# Fitting a minibinder to a BON domain-containing protein

How do you grip a surface where greasy and charged side chains sit shoulder to shoulder? Our target, a BON domain-containing protein from Bacillota, offers a site that mixes methionine and leucine with glutamate, lysine and small polar groups. A binder has to cover the nonpolar parts while giving each polar group a partner or leaving it access to water.

The target sequence: MDNKNRDNELREQVRSLLEEDKDLRGYALNADVVEGEVQLQGIVDTLKEKERAAELVRQIPGIKGVANAVSISTDGAITDKNVTMEVNEELAMAPGVDLRHIGASAVGGSGTVVLKGRTDDPAEIEAAREAASKARGVTRVLSQVKIGEEEPSLEDIFHSQVNNDKEE

The starting design, a 71-residue minibinder: RRRFRRYYYRGPDARDVFEALARAAREAFPNNEPHLWRDGDTSMFVVGPVFLQLEGRDLPILIDLDELAAQ

A model of the two together, with the target as the first chain:
């Protein structure tokens, strides 16, 4: 059996899958296949779309590995300020995520987002990661969310100003 | 899609601004339970439609306009 012929067949299967997917078909995604190893290339709008492309391809029988070289569009300025605002909006809209438990900060000026906070429920962390992946400018999501119930009291915020003589 | 109003403050007095805004938001929404959490340099204060995030000198602010209208 010819490895070149199998690679060509896999390449066409990958291209068809990406062209038919309703979330990805608007992008000109490309695939190279060598000995069952796929490299994906192209540009999408969000991290979720980038991850979906690789996920779909991994499900094709005969694929030995996927290198996801798809880029995420940086139309407009990609700044920690803008990305933080976009992510926290997505968290506020996400079912199963509560900003009273989890928030996010963009760091490093390159679309890296760190989830922060505390929850009793690991499923909330997964929902927050998914919500963050839909935000414009996000290229990577890392979690520092802690499991447990320890929270500072409201008195901590209002008493932190004792040396500043601040009034309510 | 839900509607938000965004504000942003950056400055050396961001903690003072955060605390003043948190007090004002608590007073504006007295029937909502306020929440605070901290994680490293990040503080988050939430009451009703108001989300205040303090991160060092940065203070992103979100107002959920749909939640505000429901008040």
């Amino acid at each position: 059996m010819d490895n070149k012929n199998r690679d060509n067949e896999l390449r066409e299967q990958v291209r068809s899958l990406l062209e038919e997917d309703k979330d990805l078909r608007g992008y000109a995604l490309n695939a190279d296949v060598v000995e069952g190893e796929v490299q994906l290339q192209g540009i999408v709008d969000t991290l979720k779309e980038k991850e979906r492309a690789a996920e779909l391809v991994r499900q094709i029988p005969g694929i030995k590995g996927v290198a996801n070289a798809v880029s995420i569009s940086t139309d407009g300025a990609i700044t920690d300020k803008n990305v933080t605002m976009e992510v926290n909006e997505e968290l506020a809209m996400a079912p199963g995520v509560d900003l009273r438990h989890i928030g996010a900060s963009a760091v490093g000026g390159s679309g890296t987002v760190v989830l922060k906070g505390r929850t009793d429920d690991p499923a909330e962390i997964e929902a927050a990661r998914e919500a963050a992946s839909k935000a414009r400018g996000v290229t990577r999501v890392l979690s520092q969310v802690k499991i447990g119930e320890e929270e500072p009291s409201l008195e901590d915020i209002f008493h932190s100003q004792v040396n500043n003589d601040k009034e309510e | 899609r839900r509607r938000f109003r965004r504000y942003y403050y950056r400055g050396p007095d961001a903690r003072d601004v955060f605390e003043a805004l948190a007090r004002a938001a608590r007073e504006a929404f007295p029937n909502n339970e306020p929440h605070l959490w901290r994680d490293g340099d990040t503080s988050m204060f939430v009451v009703g439609p108001v989300f205040l995030q303090l991160e060092g000198r940065d203070l992103p602010i979100l107002i959920d306009l749909d939640e505000l209208a429901a008040q």

Every structure and binding outcome here comes from computation rather than experiment. Each trial makes one or more substitutions in the incumbent, the best design so far, and is judged against it.

## 1. F4W

F4, on the binder's first strand, rests against the target's helical residues E89, A92 and M93. If the binder carried F4W, would its predicted binding get stronger?

No, it would weaken sharply instead. The variant has no reliable modelled position on the target, so there are no new contacts to inspect. Tryptophan's double ring may be too large for a spot that accommodates phenylalanine.

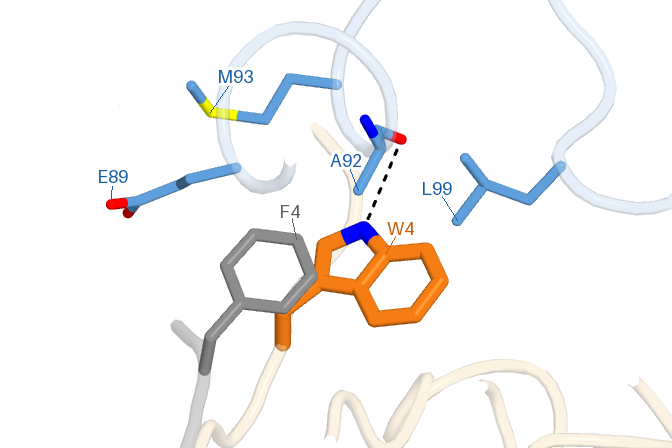
F4W beside target E89, A92, M93 and L99, with the old side chain in gray, the new one in orange and target residues in blue. Each close-up shows one of several predicted models, with close polar atoms joined by dashes; some don't hold up in repeat predictions, and the text doesn't count them.

## 2. L62R

The binder's L62, on strand 5, meets the same target helix at M85, N88 and E89. If we make L62R, do we lose predicted affinity?

Yes, it falls steeply, and no convincing complex emerges. Although arginine could in principle pair with the target's glutamate, its long, charged side chain is probably a poor replacement for leucine's compact nonpolar shape.

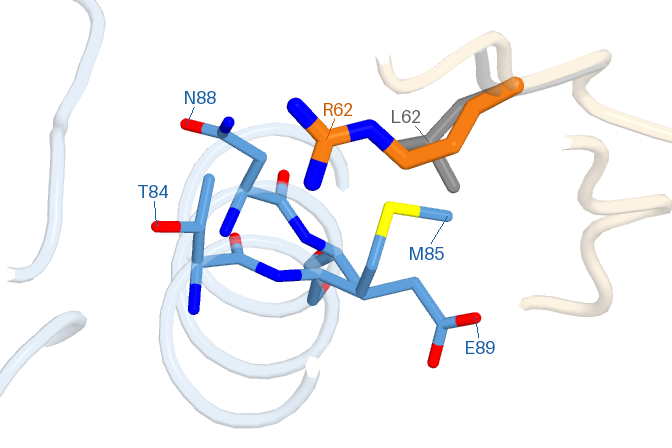
L62R laid onto the incumbent's pose, with target T84, M85, N88 and E89.

## 3. D16E, R26I and F51Y

On the binder's first helix, D16 grazes target K166 and R26 lies against target F158. On strand 4, F51 contacts target L99. D16E, R26I and F51Y together: keep or toss?

Toss; predicted binding is far worse, and the binder's placement becomes uncertain. Shortening the arginine or putting a hydroxyl beside a leucine could each be costly, but the three effects cannot be separated.

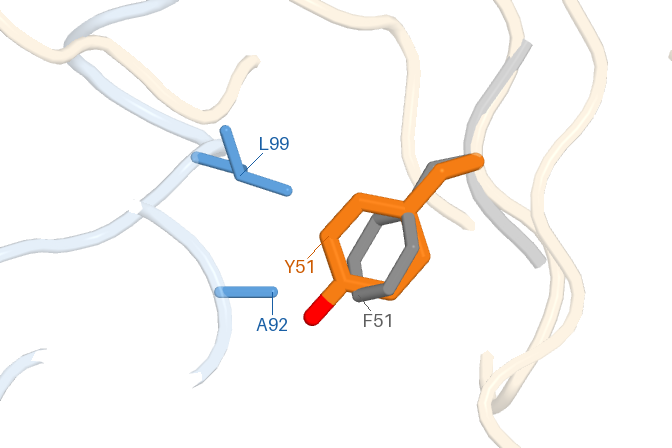
F51Y superimposed on the incumbent's pose, near target A92 and L99.

## 4. L62F

Back on strand 5, L62 sits among target M85, N88 and E89. Would L62F, which keeps the position nonpolar, strengthen modelled binding?

No, it would weaken it, leaving no dependable pose. The penalty is smaller than with arginine, which suggests that nonpolar character helps here but that size and shape matter too.

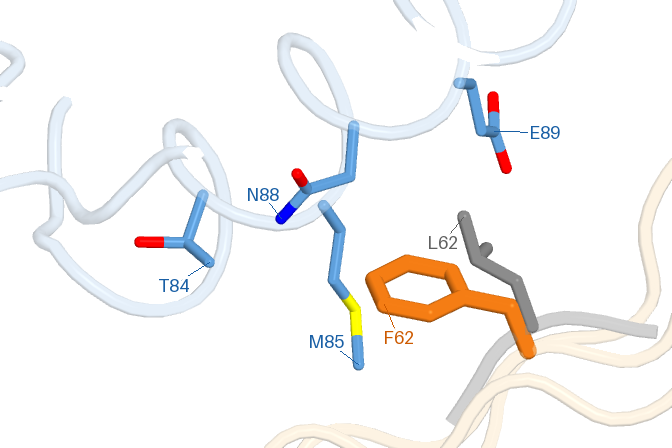
L62F alongside target T84, M85, N88 and E89.

## 5. W37Y

W37, on binder strand 2, hydrogen bonds to the backbone of target L99 and R100. It also nestles against target R100, H101, I102, G103, K116 and G117. Does W37Y cost us predicted affinity?

Yes, a great deal, and the bound arrangement is no longer clear. Tyrosine is aromatic and can donate a hydrogen bond, but it probably cannot reproduce both the breadth of the indole ring and the position of its NH.

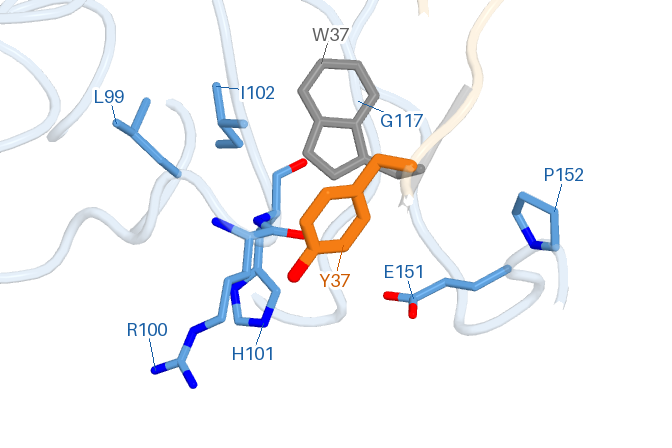
W37Y overlaid on the incumbent's pose, among target L99, R100, H101, I102 and G117.

## 6. R26I, M44F and E55D

Binder R26 leans on target F158, while M44, on strand 3, only brushes target L99 and G103. On strand 4, E55 hydrogen bonds to target S105 and forms a salt bridge with target K116. R26I, M44F and E55D: keep or toss, binding-wise?

Toss; computed binding worsens greatly, with no trustworthy complex to examine. R26I also appears in trial 3, which makes it a suspect, but neither trial isolates it.

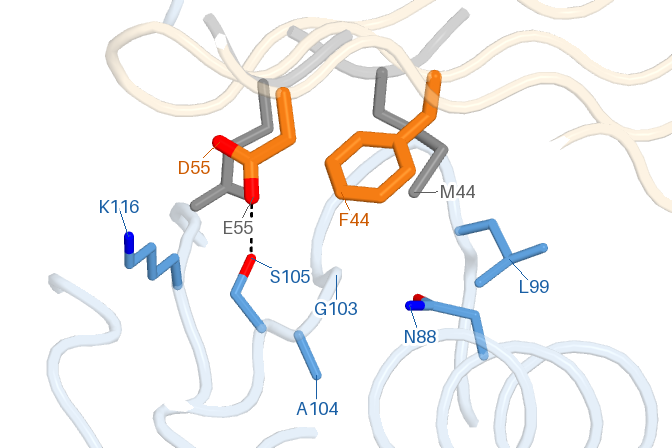
M44F and E55D with target N88, L99, G103, A104, S105 and K116.

## 7. R23Y

R23, roughly a turn from R26 on the binder's helix, also lies against target F158. If the binder carried R23Y, would we expect tighter binding?

No, predicted binding would weaken, and the pose becomes doubtful. Two aromatic rings pair well only at suitable distances and angles, and flexible arginine may settle against this phenylalanine more easily than tyrosine does.

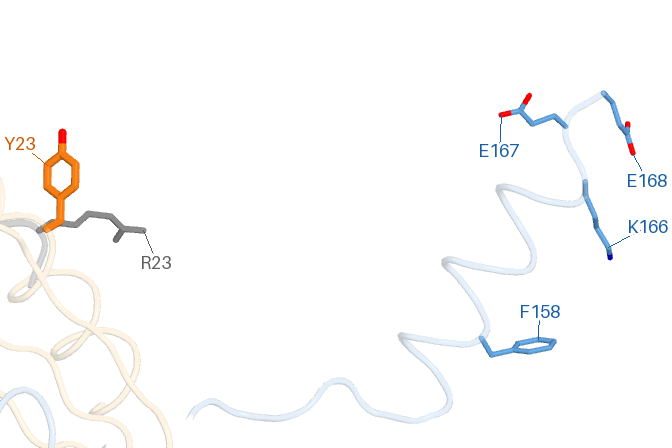
R23Y near target F158, K166, E167 and E168.

## 8. F45D

F45, on binder strand 3, makes only glancing contact with target L154 and I157. If we make F45D, do we lose affinity in the model?

Yes, it drops heavily, and the binder finds no well-defined seat. The light contact hardly explains so large a loss. A charge may be unwelcome in these nonpolar surroundings, or the ring may support the binder's own fold, especially as aspartate tends to suit strands poorly.

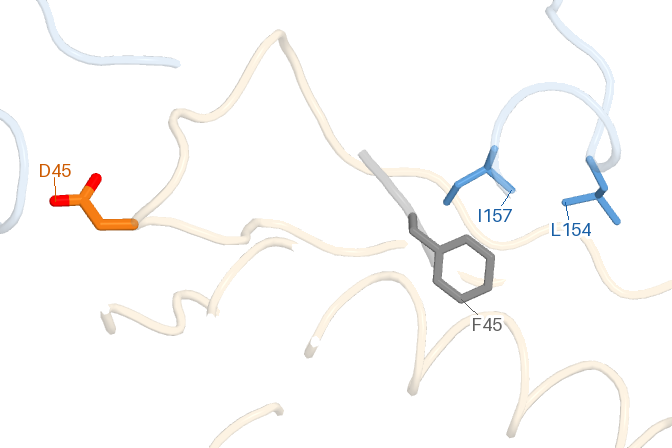
F45D placed on the incumbent's pose, beside target L154 and I157.

## 9. E19K

E19, on the binder's first helix, hydrogen bonds to target S160. The charge reversal E19K: keep or toss?

Toss; predicted binding worsens, and the complex cannot be placed with confidence. Another positive charge may be unhelpful on a helix already rich in arginine, though the contacts do not establish the cause.

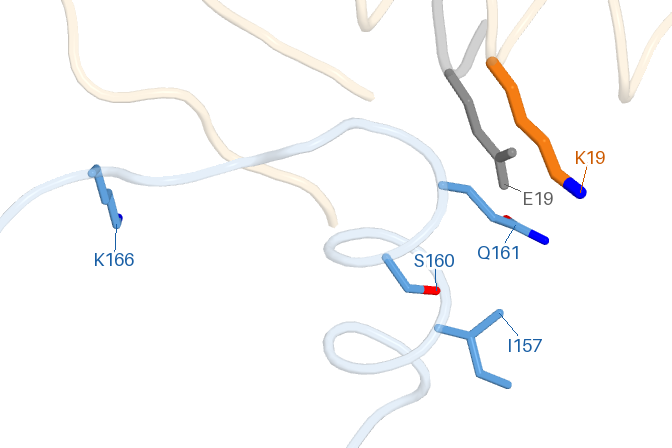
E19K with target I157, S160, Q161 and K166.

## 10. R6H

R6, on binder strand 1, lies along target M85 and forms salt bridges with target E86 and E89. Would R6H make the computed binding stronger?

No, it would be much weaker, with no credible docked structure. Histidine is shorter and mostly uncharged at neutral pH, so it probably lacks both the reach and the charge to engage those glutamates. The starting design remains the incumbent.

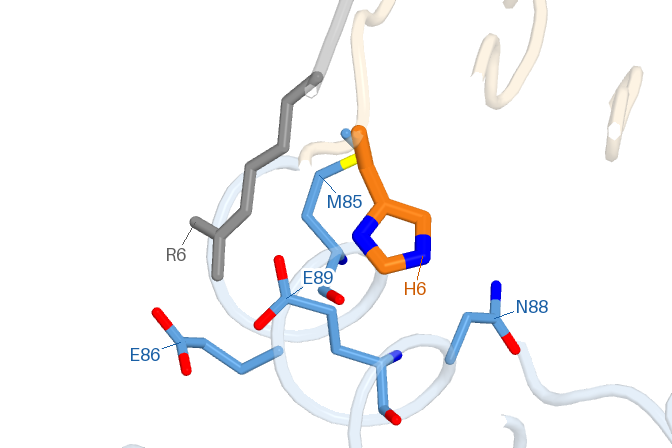
R6H laid over the incumbent's pose, with target M85, E86, N88 and E89.

## 11. P60Y

P60, on binder strand 5, just skims target T84 and M85. If we make P60Y, do we lose predicted affinity?

No, we gain it. Y60 settles against target K81, T84 and M85. Its ring likely covers nonpolar surface that proline could scarcely reach, and removing proline may also ease the strand's backbone. P60Y is carried forward in the new incumbent.

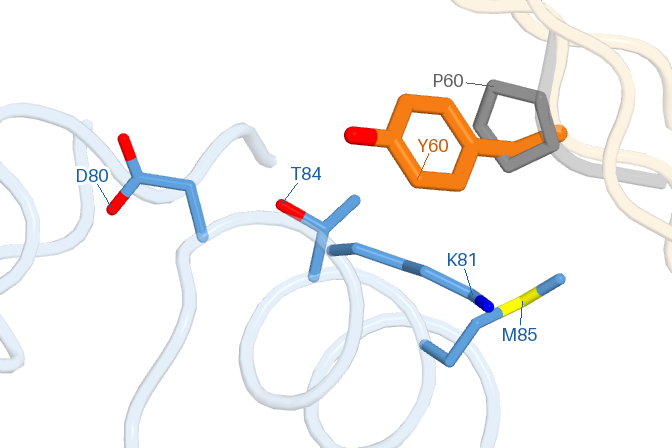
P60Y beside target D80, K81, T84 and M85.

## 12. F29L

F29 sits in a binder loop and makes no consistent contact with the target. F29L: keep or toss, binding-wise?

Keep; predicted binding improves, and F29L joins P60Y in the incumbent. L29 has no lasting target contact either, but elsewhere binder E55 now presses against target S105. The smaller side chain may adjust the binder's internal packing, which would make the benefit indirect.

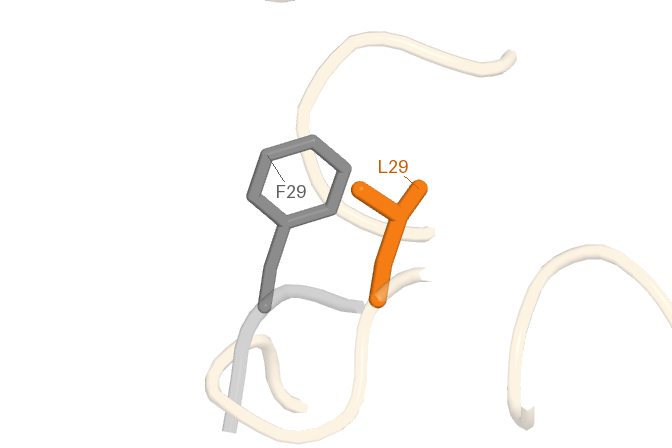
F29L, with no target residue close enough to draw.

## 13. E19Q, F51M and E55D

In the incumbent, binder E19 now rests on target F158, and F51 contacts target L99. Binder E55 touches and hydrogen bonds to target S105 while forming a salt bridge with K116. With E19Q, F51M and E55D, would modelled binding get stronger?

Yes, it would, and all three are carried forward. The pose shifts. M51 reaches target N88 as well as L99, while Q19 lightly brushes target I157 and N163. D55 keeps the hydrogen bond to target S105 but gives up the salt bridge. That serine also gains a hydrogen bond from binder T42 and recovers the one Q53 made in the starting design.

A flexible methionine and a shorter acid may let the sheet sit more snugly, though no single substitution can take the credit. E55D also belongs to the losing set in trial 6, so a group's result is a poor verdict on each member.

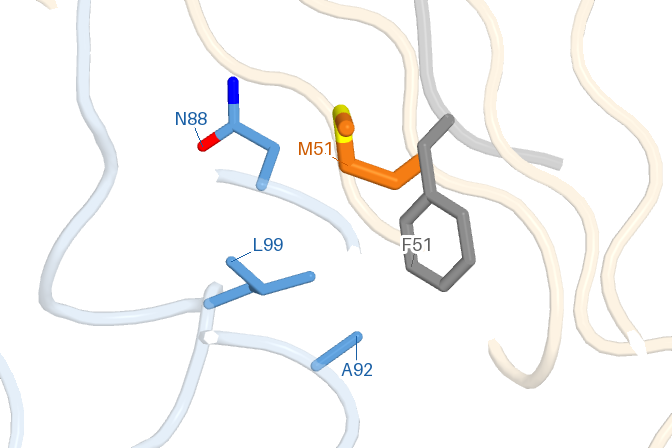
F51M with target N88, A92 and L99.

## 14. R38K

R38, on binder strand 2, now has only a faint contact with target E155. If we make R38K, does predicted affinity fall?

No, it stays about the same, and the incumbent keeps R38. The lysine grazes target P152 instead. Exchanging one positive side chain for another probably matters little at such a lightly engaged position.

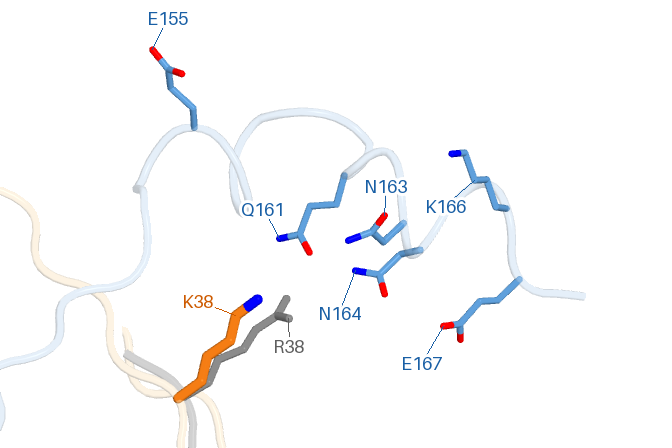
R38K near target E155, Q161, N163, N164, K166 and E167.

## 15. D55S

The binder's D55 hydrogen bonds from strand 4 to target S105. D55S: keep or toss?

Toss; computed binding is far worse. S55 still hydrogen bonds to target S105, but binder T42 loses its bond to that residue. The carboxylate may help organize the surrounding polar network, or its charge may suit the nearby target K116. Preserving a residue's own hydrogen bond is evidently not enough.

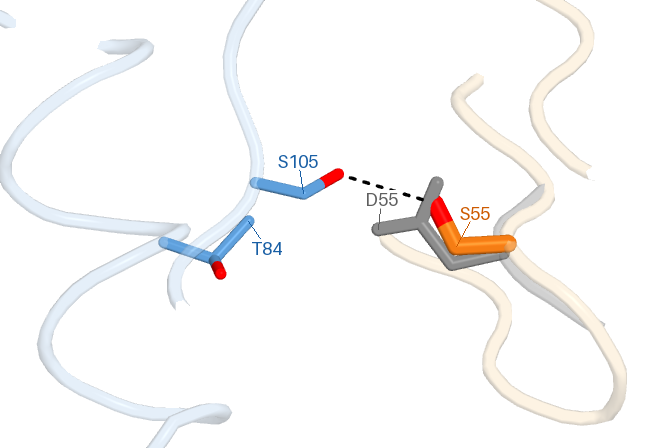
D55S beside target T84 and S105.

## 16. I61M

I61 lies between Y60 and L62 on binder strand 5, yet scarcely reaches target M85. If the binder carried I61M, would predicted binding strengthen?

No, it would stay about the same, so I61 remains. Methionine makes the same marginal contact. Side chains alternate faces along a strand, and this one probably points mostly away from the target.

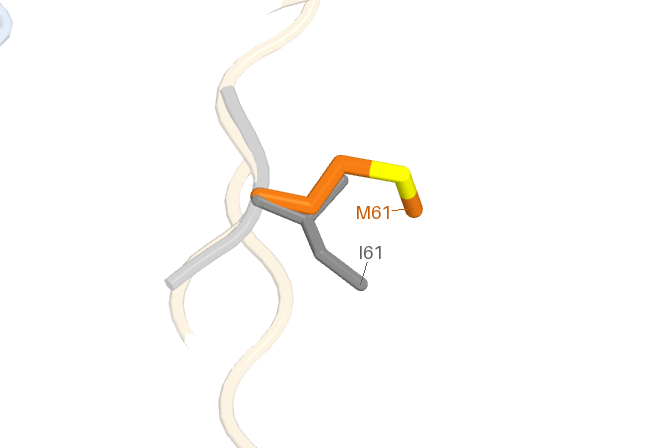
I61M, with no target residue near enough to appear.

## 17. R2L

R2, in a loop at the binder's N terminus, now makes only slight contact with target A92 and M93. Do we give up modelled affinity with R2L?

No, it is roughly kept, and the incumbent is unchanged. Leucine makes no persistent contact with the target, which suggests that the arginine contributes little at this edge of the interface.

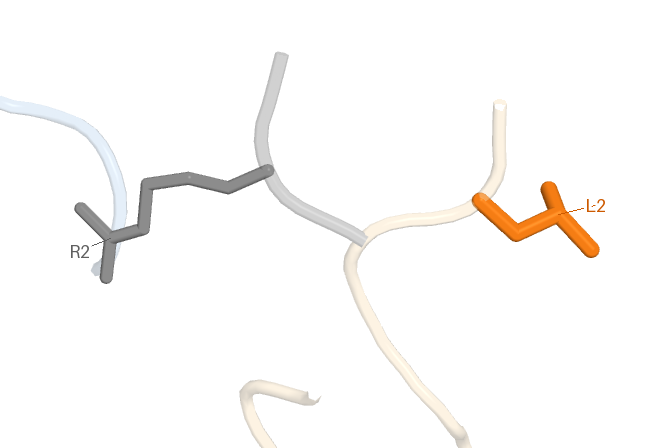
R2L with the old binder laid onto the new pose and no target residue within drawing range.

## 18. R15V, L36V and Y60K

R15, on the binder's first helix, has no regular target contact. L36, on strand 2, fits against target L154 and I157, and binder Y60 covers target K81, T84 and M85. R15V, L36V and Y60K: keep or toss?

Toss; predicted binding deteriorates badly, and the model offers no reliable complex. L36V shortens a nonpolar contact, Y60K puts a positive charge near target K81, and R15V introduces a residue that helices tend to disfavor. Any of these could contribute.

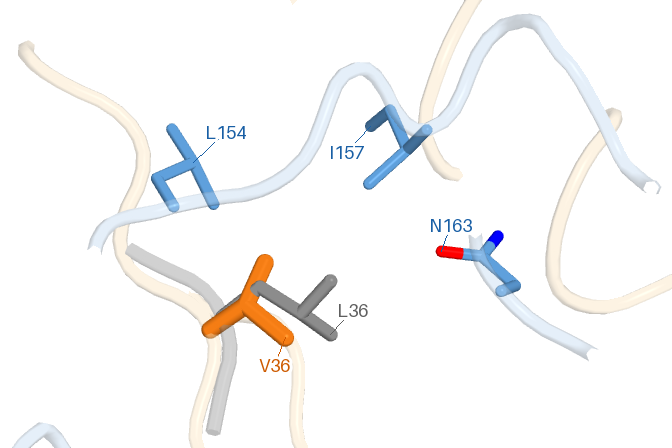
L36V superimposed on the incumbent's pose, with target L154, I157 and N163.

## The resulting design

The best design overall comes from trial 13. It carries E19Q, F29L, F51M, E55D and P60Y, has a confidently modelled interface, and is predicted to bind far better than the starting design.

Its sequence: RRRFRRYYYRGPDARDVFQALARAAREALPNNEPHLWRDGDTSMFVVGPVMLQLDGRDLYILIDLDELAAQ

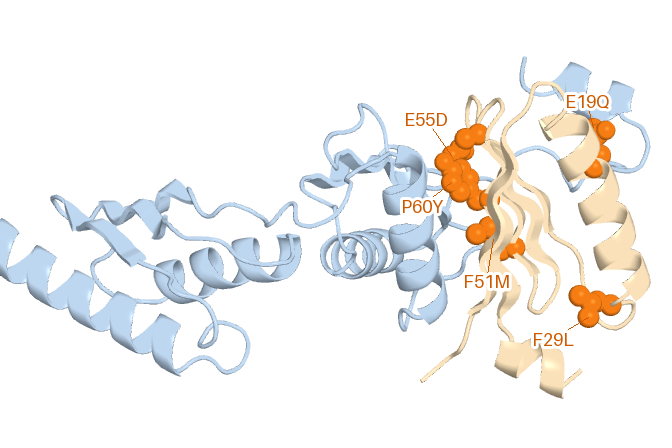
The whole final complex, with the target in pale blue, the binder in pale orange and the side chains that differ from the start as orange spheres.

## What this target wants from a binder

Along the target helix from K81 to M93, the predictions favor well-fitted nonpolar contacts with a complementary charge. The binder supplies phenylalanine at 4, tyrosine at 60 and leucine at 62, plus arginine at 6 to pair with target E86 and E89.

Around target L99 to S105, they favor tryptophan at binder position 37, which combines broad packing with backbone hydrogen bonds. Nonpolar V46 and M51 cover target L99. Binder T42, Q53 and D55 form a polar network around target S105, with aspartate strongly preferred to serine at 55, and binder D39 pairs with target K146.

At the target's nonpolar patch of L154, I157 and F158, the favored design uses P34, L36 and the long side chains of R23 and R26. Away from the interface, leucine fares better than phenylalanine at binder position 29.

The predictions argue against bulkier side chains at binder positions 4 and 62, histidine at 6, tyrosine at 23 or 37, lysine at 19 and aspartate at 45. The substitutions tried at 2, 38 and 61 make little difference. The most direct predicted gain comes at position 60, where a ring turns a glancing contact into a full one.